Fitting a nanobody to the ribonuclease VapC

Leucines, aromatic rings and methionines lie among histidines, aspartates and exposed backbone at this site on VapC, a ribonuclease from Caldilineaceae. A binder has to cover the greasy parts without stranding polar groups that would otherwise bond to water.

The target sequence is MTCYLLDVNLLLALADPMHVHHDRAHRWYGMTGQHAWATCPITENGFVRVASHPQYPNRPGDSAAVLGLLRQFCAHSGHVFWADDASLRTILTPNAVFTHNHVTDVYLLGLAAAHGGKLATLDQHISVSSVANGESAIEVLVV

The starting nanobody is DVQLVESGGGLVQPGGSLRLSCAASESISNVYSFAWYRQGPGEQRELVAVITSSGRIKYADSVKGRFTISRDNAKNMVYLLMSNLRPEDTAVYYCNRLMIFPWGQGTQVTVSS

This is the structural model for those sequences.
């Protein structure tokens, strides 16, 4: 059974029914993701930081309220926690090419590959060639 | 876990109305959002309506103007008022606070002549 590391935007889409991609995230979660999915410190911290931001359009509340939401998500029986136990220095291929604003996405792809799982994402532009076996370690939720 | 129990479904003629209820086992005042979903025969579950704690509301295009979602925090209730029902609204309707939580039994709505 494939375990899917959910990136921050996918976590937001699932948690926020007003999110523009909620319907697609909901369908994918129901069909595929619900049985085994992961968070890691980067995705957990990112979720709380973004969703608690005062300018987040559908802000659930302050950081304490959003942390409460994260706890409820992570209590789901399909959830597993992955430590950030891979290094950016070692997961990238020698020829890795990616932009500064995709560093975290490439890292999460490498972490998912190292755990034998897949990164689930809404971003179709992640450089999969930057990670060994990156093409087989990604699940892009197509609009 | 907060338990949600759906009720109010039934058999109704086209053009008729029903009000679905969603009773929560504990306080809903701090629950960020509630949503109604539905699953028709042979179909995947789809979002119907959402209401947030701040009162923002979203409807699926197929039900806009016909369905109204509301919440009563004092009674721990969420409602879906369905008007001008059509045969294609036939489905099991589910209430959920976040779609990653377990689904309840739902309540069957059947629109038929």
């Amino acid at each position: 059974m494939t375990c899917y590391l959910l990136d921050v935007n996918l976590l937001l889409a699932l948690a926020d029914p007003m999110h523009v991609h909620h319907d697609r995230a909901h369908r994918w979660y129901g069909m595929t993701g619900q049985h085994a999915w992961a968070t890691c410190p980067i995705t957990e911290n990112g979720f709380v930081r973004v969703a608690s931001h005062p300018q987040y359009p559908n802000r659930p509340g302050d950081s304490a309220a959003v942390l409460g939401l994260l706890r409820q998500f992570c209590a789901h029986s399909g959830h597993v926690f992955w430590a950030d136990d891979a290094s950016l220095r070692t997961i990238l291929t020698p020829n890795a090419v990616f932009t500064h604003n995709h560093v975290t996405d490439v890292y999460l792809l490498g972490l998912a590959a190292a755990h034998g799982g897949k990164l689930a994402t809404l971003d179709q532009h992640i450089s999969v060639s930057s990670v060994a076996n990156g093409e087989s370690a990604i699940e892009v939720l197509v609009v | 876990d907060v338990q949600l129990v759906e009720s109010g479904g039934g058999l109704v003629q086209p053009g008729g109305s029903l009000r679905l209820s969603c009773a929560a086992s504990e306080s809903i005042s701090n629950v960020y959002s509630f949503a109604w979903y539905r699953q028709g025969p042979g179909e995947q579950r789809e979002l119907v309506a959402v209401i947030t704690s701040s009162g923002r509301i979203k409807y699926a295009d197929s039900v806009k103007g016909r369905f109204t979602i509301s919440r009563d925090n004092a009674k721990n209730m969420v409602y879906l008022l369905m008007s001008n029902l059509r045969p294609e609204d036939t489905a099991v309707y589910y209430c959920n606070r976040l779609m990653i939580f377990p689904w309840g039994q739902g309540t069957q709505v059947t629109v038929s002549s």

All structures and effects on binding here are a prediction model's estimates, presumably reasonable but never measured. Residues are numbered sequentially along each chain, without an antibody numbering scheme. Every change is to the binder, and the residues it touches are the target's. Each design is compared with the reference, the best design so far.

The first design combines Tyr32→Thr in CDR1 with Lys58→Ile in CDR2. The tyrosine hydrogen-bonds to Asp16 and the Asn58 backbone and lies against Pro60, while the lysine bonds to the Pro17 backbone and rests on Met18. Predicted affinity is far lower, and the model cannot place the binder with confidence. Lost hydrogen bonds may be responsible, but the two changes cannot be separated here.

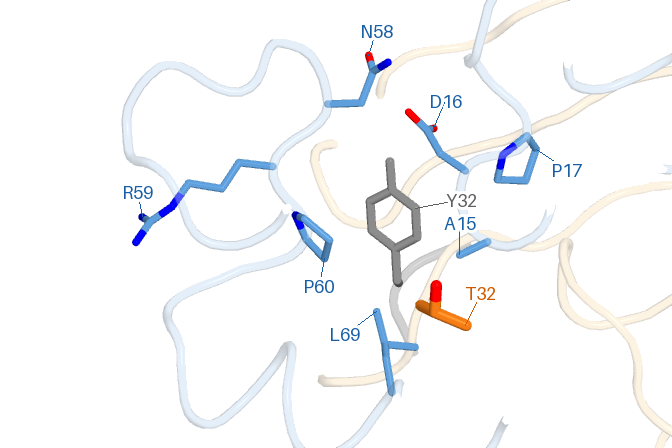
Tyr32→Thr overlaid on the reference pose near target Asp16, Asn58 and Pro60, with old side chains gray, new ones orange and the target blue. These views use one predicted model apiece and draw its polar contacts as dashes; the text follows the consensus of the predictions, so the two can differ.

Lys58→Phe alone replaces that same lysine beside Pro17 and Met18. This is a much poorer predicted binder, again without a reliable pose. Neither phenylalanine nor isoleucine can donate a side-chain hydrogen bond, so the lysine's charged tip probably matters.

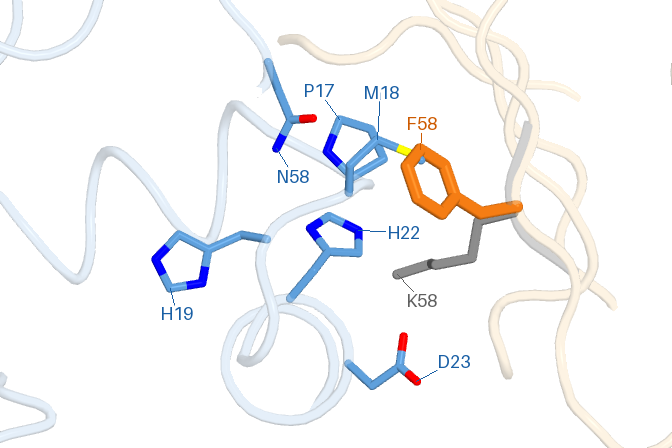
Lys58→Phe overlaid on the reference pose near target Pro17, Met18 and Asp23.

Tyr32→Ser removes the ring beside Asp16 and Asn58, and the accompanying Arg97→Thr in CDR3 replaces a residue that only grazes Gln72. Predicted affinity is about the same, so the reference stays. Serine touches just Pro60, and threonine makes no lasting contact. The tyrosine's hydrogen bonds appear dispensable.

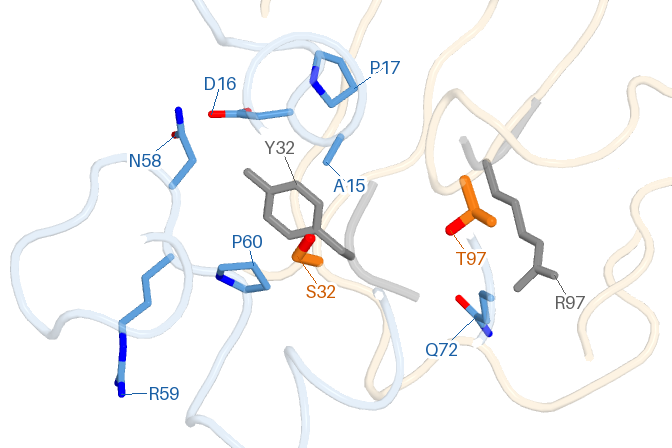
Tyr32→Ser and Arg97→Thr with target Asp16, Pro60 and Gln72.

Val50→Gln alters a CDR2 residue that sits against Pro17 and Met18. By the model, the design is far less likely to bind, and no dependable pose emerges. A longer, polar side chain probably fits badly against these nonpolar neighbors.

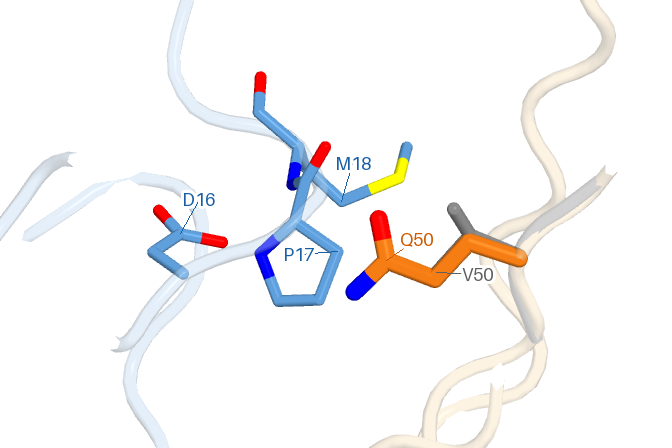
Val50→Gln overlaid on the reference pose near target Pro17 and Met18.

Tyr32→Phe removes only the hydroxyl from the residue that bonds to Asp16 and Asn58. The design is an equally good predicted binder, and the reference stands. The ring still lies on Asn58 and Pro60 without either hydrogen bond, suggesting that those bonds barely repay the cost of displacing water.

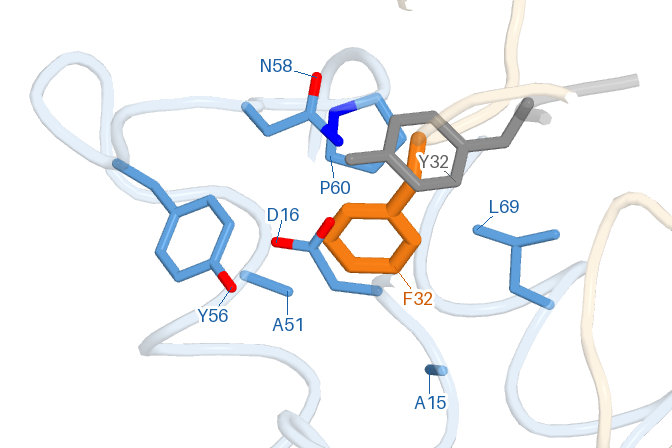
Tyr32→Phe with target Asp16, Asn58 and Pro60.

Tyr32→Val, at the same Asp16 and Asn58 contact, comes with Ile57→Phe, where the CDR2 isoleucine just brushes Met18. Predicted affinity is higher, and this becomes the reference. Valine rests on Arg59 and Pro60, the phenylalanine remains marginal, and the binder's Ala35 now meets Pro17. The loop may sit more comfortably, though neither change can claim the gain alone.

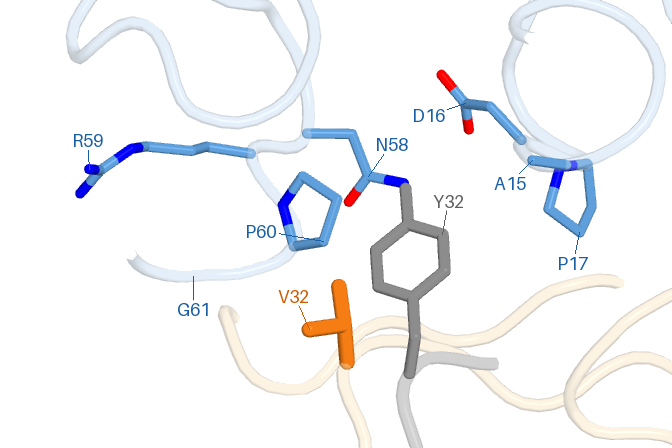
Tyr32→Val with target Asn58, Arg59 and Pro60.

Arg56→Tyr replaces a CDR2 side chain lying along Met18. The result is a poorer predicted binder. Tyrosine hardly reaches the methionine, perhaps because a rigid ring cannot follow it as arginine's flexible chain does.

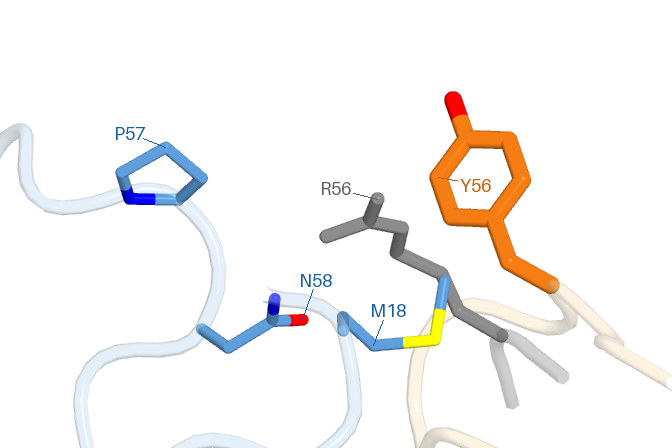
Arg56→Tyr with target Met18, Pro57 and Asn58.

Val32→Trp puts a large ring where valine touches Arg59 and Pro60. By the model, binding is about as likely as before, and valine stays. Tryptophan spreads across the target's Ala15, Asp16, Tyr56, Asn58, Pro60 and Leu69 and bonds to the Asn58 backbone. These contacts do not explain the flat result, a reminder that touching more need not help.

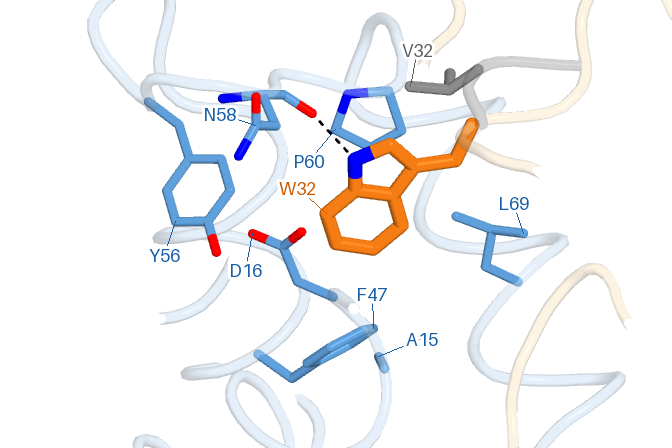
Val32→Trp with target Asp16, Tyr56, Asn58 and Pro60.

Thr52→Ala trims another CDR2 residue resting on Met18. Predicted affinity hardly moves, and the change is not kept. Alanine loses the methionine and only skims Asn58, so the threonine's contact seems to contribute little.

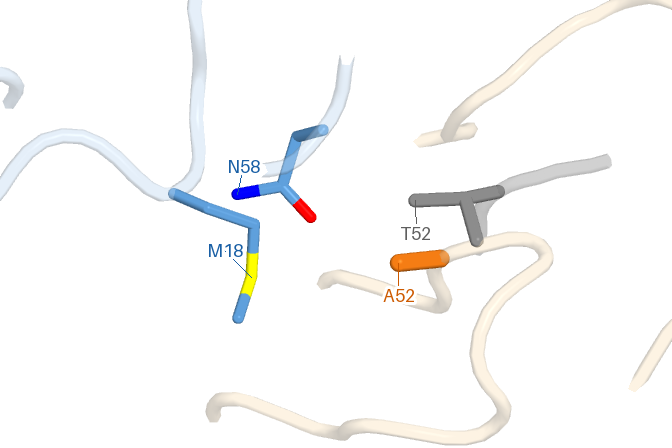
Thr52→Ala with target Met18 and Asn58.

Arg97→Ser and Ile100→His are made together in CDR3. The arginine lies at the fringe of Leu69 and Gln72, while the isoleucine presses on Tyr29, Phe73 and His76. This design is less likely to bind, by the model. The pose shifts, serine finds no stable partner, and histidine keeps only Phe73. Reduced nonpolar contact or a less well supported loop could be the cause.

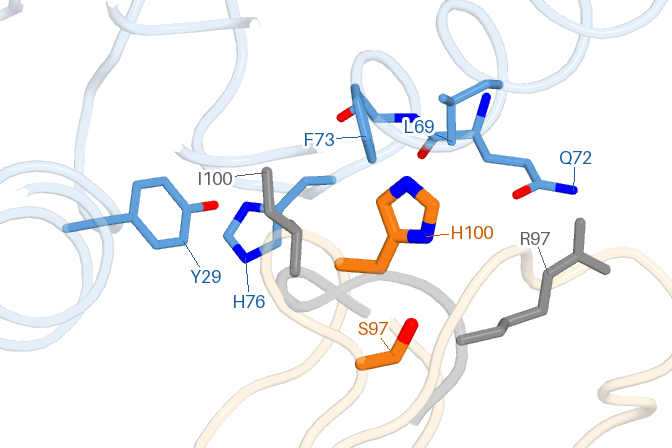
Ile100→His and Arg97→Ser with target Tyr29, Gln72 and Phe73.

Ile100→His by itself replaces the same contact with Tyr29, Phe73 and His76. Predicted affinity is essentially level with the reference, which is retained. Histidine scarcely touches Gln72, but the binder's Lys58 gains a salt bridge to Asp23, which may compensate. The previous loss therefore seems to need Arg97→Ser, alone or in combination.

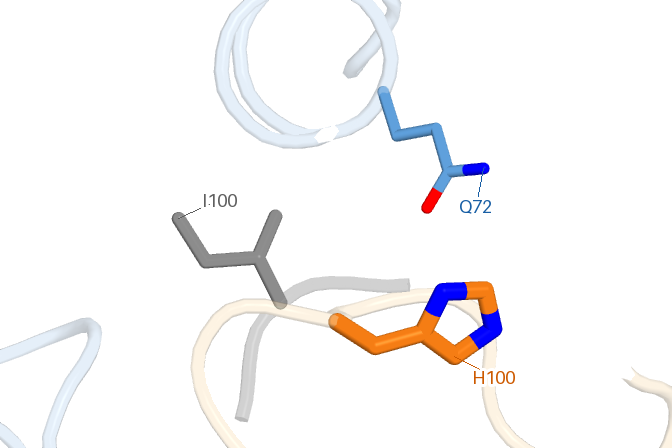
Ile100→His near target Gln72, with the old binder overlaid on the new pose.

Val50→Met lengthens the side chain facing Pro17 and Met18 while keeping it nonpolar. Predicted affinity falls sharply, and the model settles on no trustworthy pose. Since glutamine fares similarly, the likely constraint is space, with room for valine but not for a longer chain.

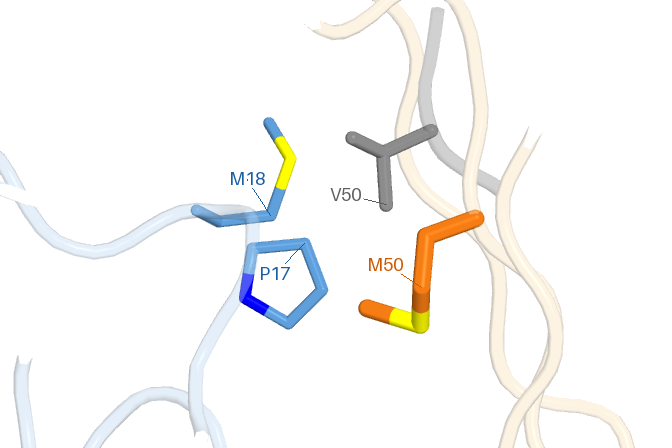
Val50→Met with target Pro17 and Met18.

Val32→Asn, beside Arg59 and Pro60, is paired with Ile100→Phe, beside Tyr29, Phe73 and His76. The pair gives a better predicted binder and a new reference. Asparagine keeps valine's contacts and bonds to the Asn58 backbone, while phenylalanine reaches into a hydrophobic pocket lined by Leu14, Tyr29, Trp37 and Phe73. Burying that ring is a plausible source of the gain, although neither change is tested alone.

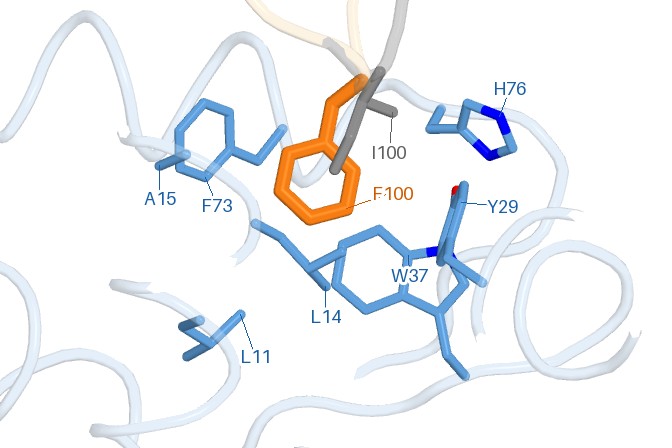
Ile100→Phe with target Leu14, Tyr29, Trp37 and Phe73.

Leu98→Gly deletes a CDR3 side chain that contacts Ala15, Leu69 and Phe73. By the model, this design is more likely to bind, and it is carried forward. Glycine makes only glancing contact with Leu14, Ala15 and Pro17, but the binder's Ser33 gains a hydrogen bond to Asn58, its Arg45 backbone bonds to His26, and its Leu47 meets His22. Less bulk and a freer backbone may let the whole binder settle closer.

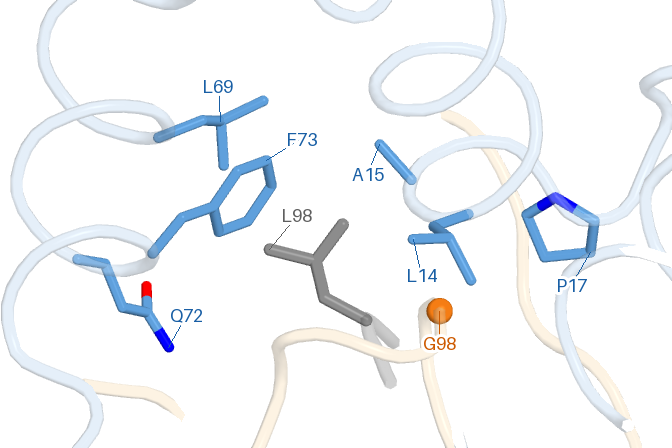
Leu98→Gly with target Ala15, Leu69 and Phe73.

Met99→Ser shortens the next residue, which lies against Leu14, His26 and Tyr29 and shares a backbone-to-backbone hydrogen bond with Leu14. Predicted affinity is higher, making this the reference. Serine preserves that bond and adds others to the Leu14 backbone and His26, while the binder's Lys58 forms a salt bridge with Asp23. A small hydroxyl probably satisfies polar groups that methionine merely covers.

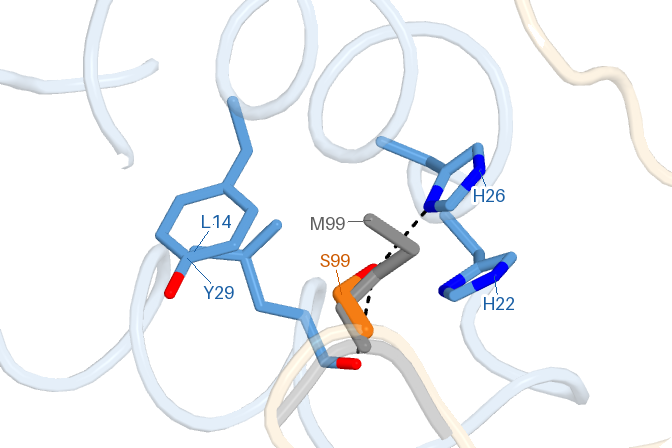
Met99→Ser with target Leu14, His26 and Tyr29.

Arg97→Ile replaces a residue with faint contacts to Ala15, Pro17 and Leu69, and Ser99→Leu replaces the serine bonded to Leu14 and His26. The design is a far poorer predicted binder. Isoleucine just grazes Gln72, and leucine touches Leu14, His26 and Tyr29 with none of serine's hydrogen bonds. Their loss is a likely cause, though removing the arginine may contribute.

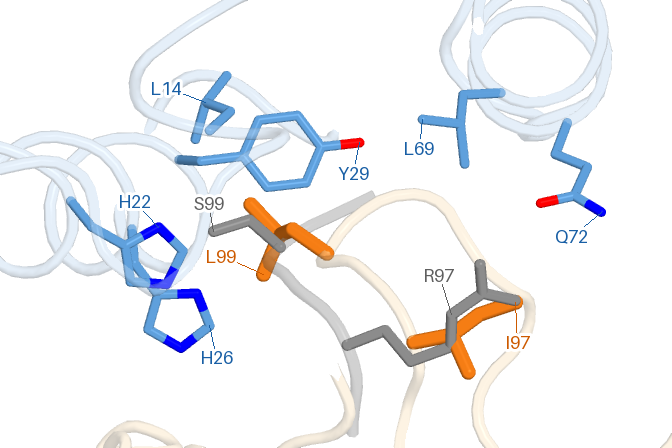
Ser99→Leu and Arg97→Ile with target Leu14, His26 and Gln72.

Gly98→Phe adds a ring where glycine skims Leu14, Ala15 and Pro17. Alongside it, Phe100→His replaces the ring now enclosed by Leu6, Leu11, Leu14, Ala15, Tyr29, Trp37 and Phe73. Binding is much less likely, by the model. The new phenylalanine contacts Ala15, Asp16, Pro60 and Leu69, but histidine gives up the pocket and only bonds to the Leu14 backbone. The binder's Ser99 also loses its backbone-to-backbone bond. Added bulk, a more polar ring, or both may unseat the loop.

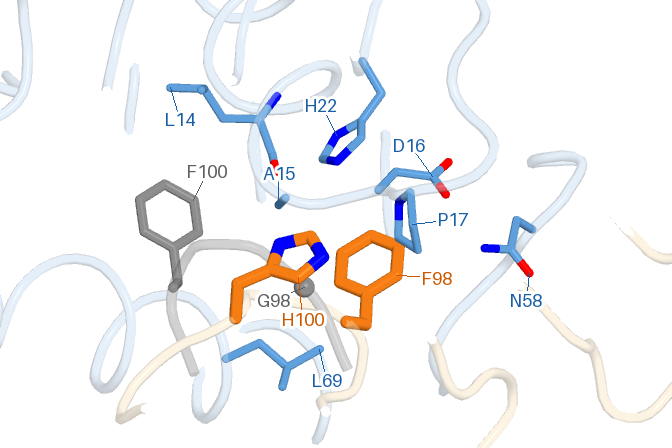
Phe100→His and Gly98→Phe near target Leu14, Ala15 and Leu69, with the old binder overlaid on the new pose.

Phe101→Leu alters the CDR3 residue lying across Leu69, Gln72 and Phe73. Predicted affinity is about unchanged, and the reference holds. Leucine retains Gln72 and Phe73, so an aromatic ring seems unnecessary here.

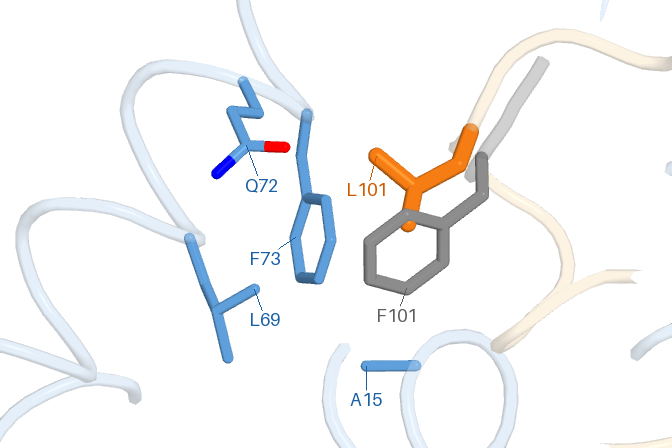
Phe101→Leu with target Leu69, Gln72 and Phe73.

The best design overall carries Tyr32→Asn, Ile57→Phe, Leu98→Gly, Met99→Ser and Ile100→Phe. Its predicted affinity is far higher than the starting nanobody's, and its interface is modelled with confidence.

Its sequence is DVQLVESGGGLVQPGGSLRLSCAASESISNVNSFAWYRQGPGEQRELVAVITSSGRFKYADSVKGRFTISRDNAKNMVYLLMSNLRPEDTAVYYCNRGSFFPWGQGTQVTVSS

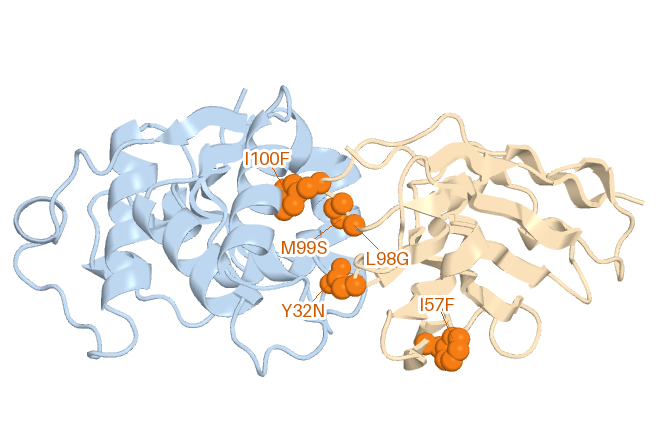
The final complex, with the target pale blue, the binder pale orange and side chains that differ from the start as orange spheres.

Against this target, the predictions favor a compact CDR3 that combines hydrogen bonds with one buried ring. Glycine at binder position 98 appears to make room, serine at 99 bonds to the target's Leu14 and His26, and phenylalanine at 100 fills the pocket around Leu14, Tyr29, Trp37 and Phe73. Position 101 accepts phenylalanine or leucine. Around the target's Pro17 and Met18, the model prefers a short nonpolar valine at binder position 50, arginine at 56, and lysine at 58, which reaches both the target backbone and Asp23. The framework's Tyr37 and Trp103 cover the target's His26, though neither is varied.

Binder position 32 tolerates many sizes, and position 52 tolerates alanine. The predictions argue against longer side chains at 50, hydrophobic replacements at 58 and tyrosine at 56. Less certainly, because the evidence comes partly from paired changes, they also discourage bulk at 98 or 99, histidine in place of the buried phenylalanine, and replacing Arg97.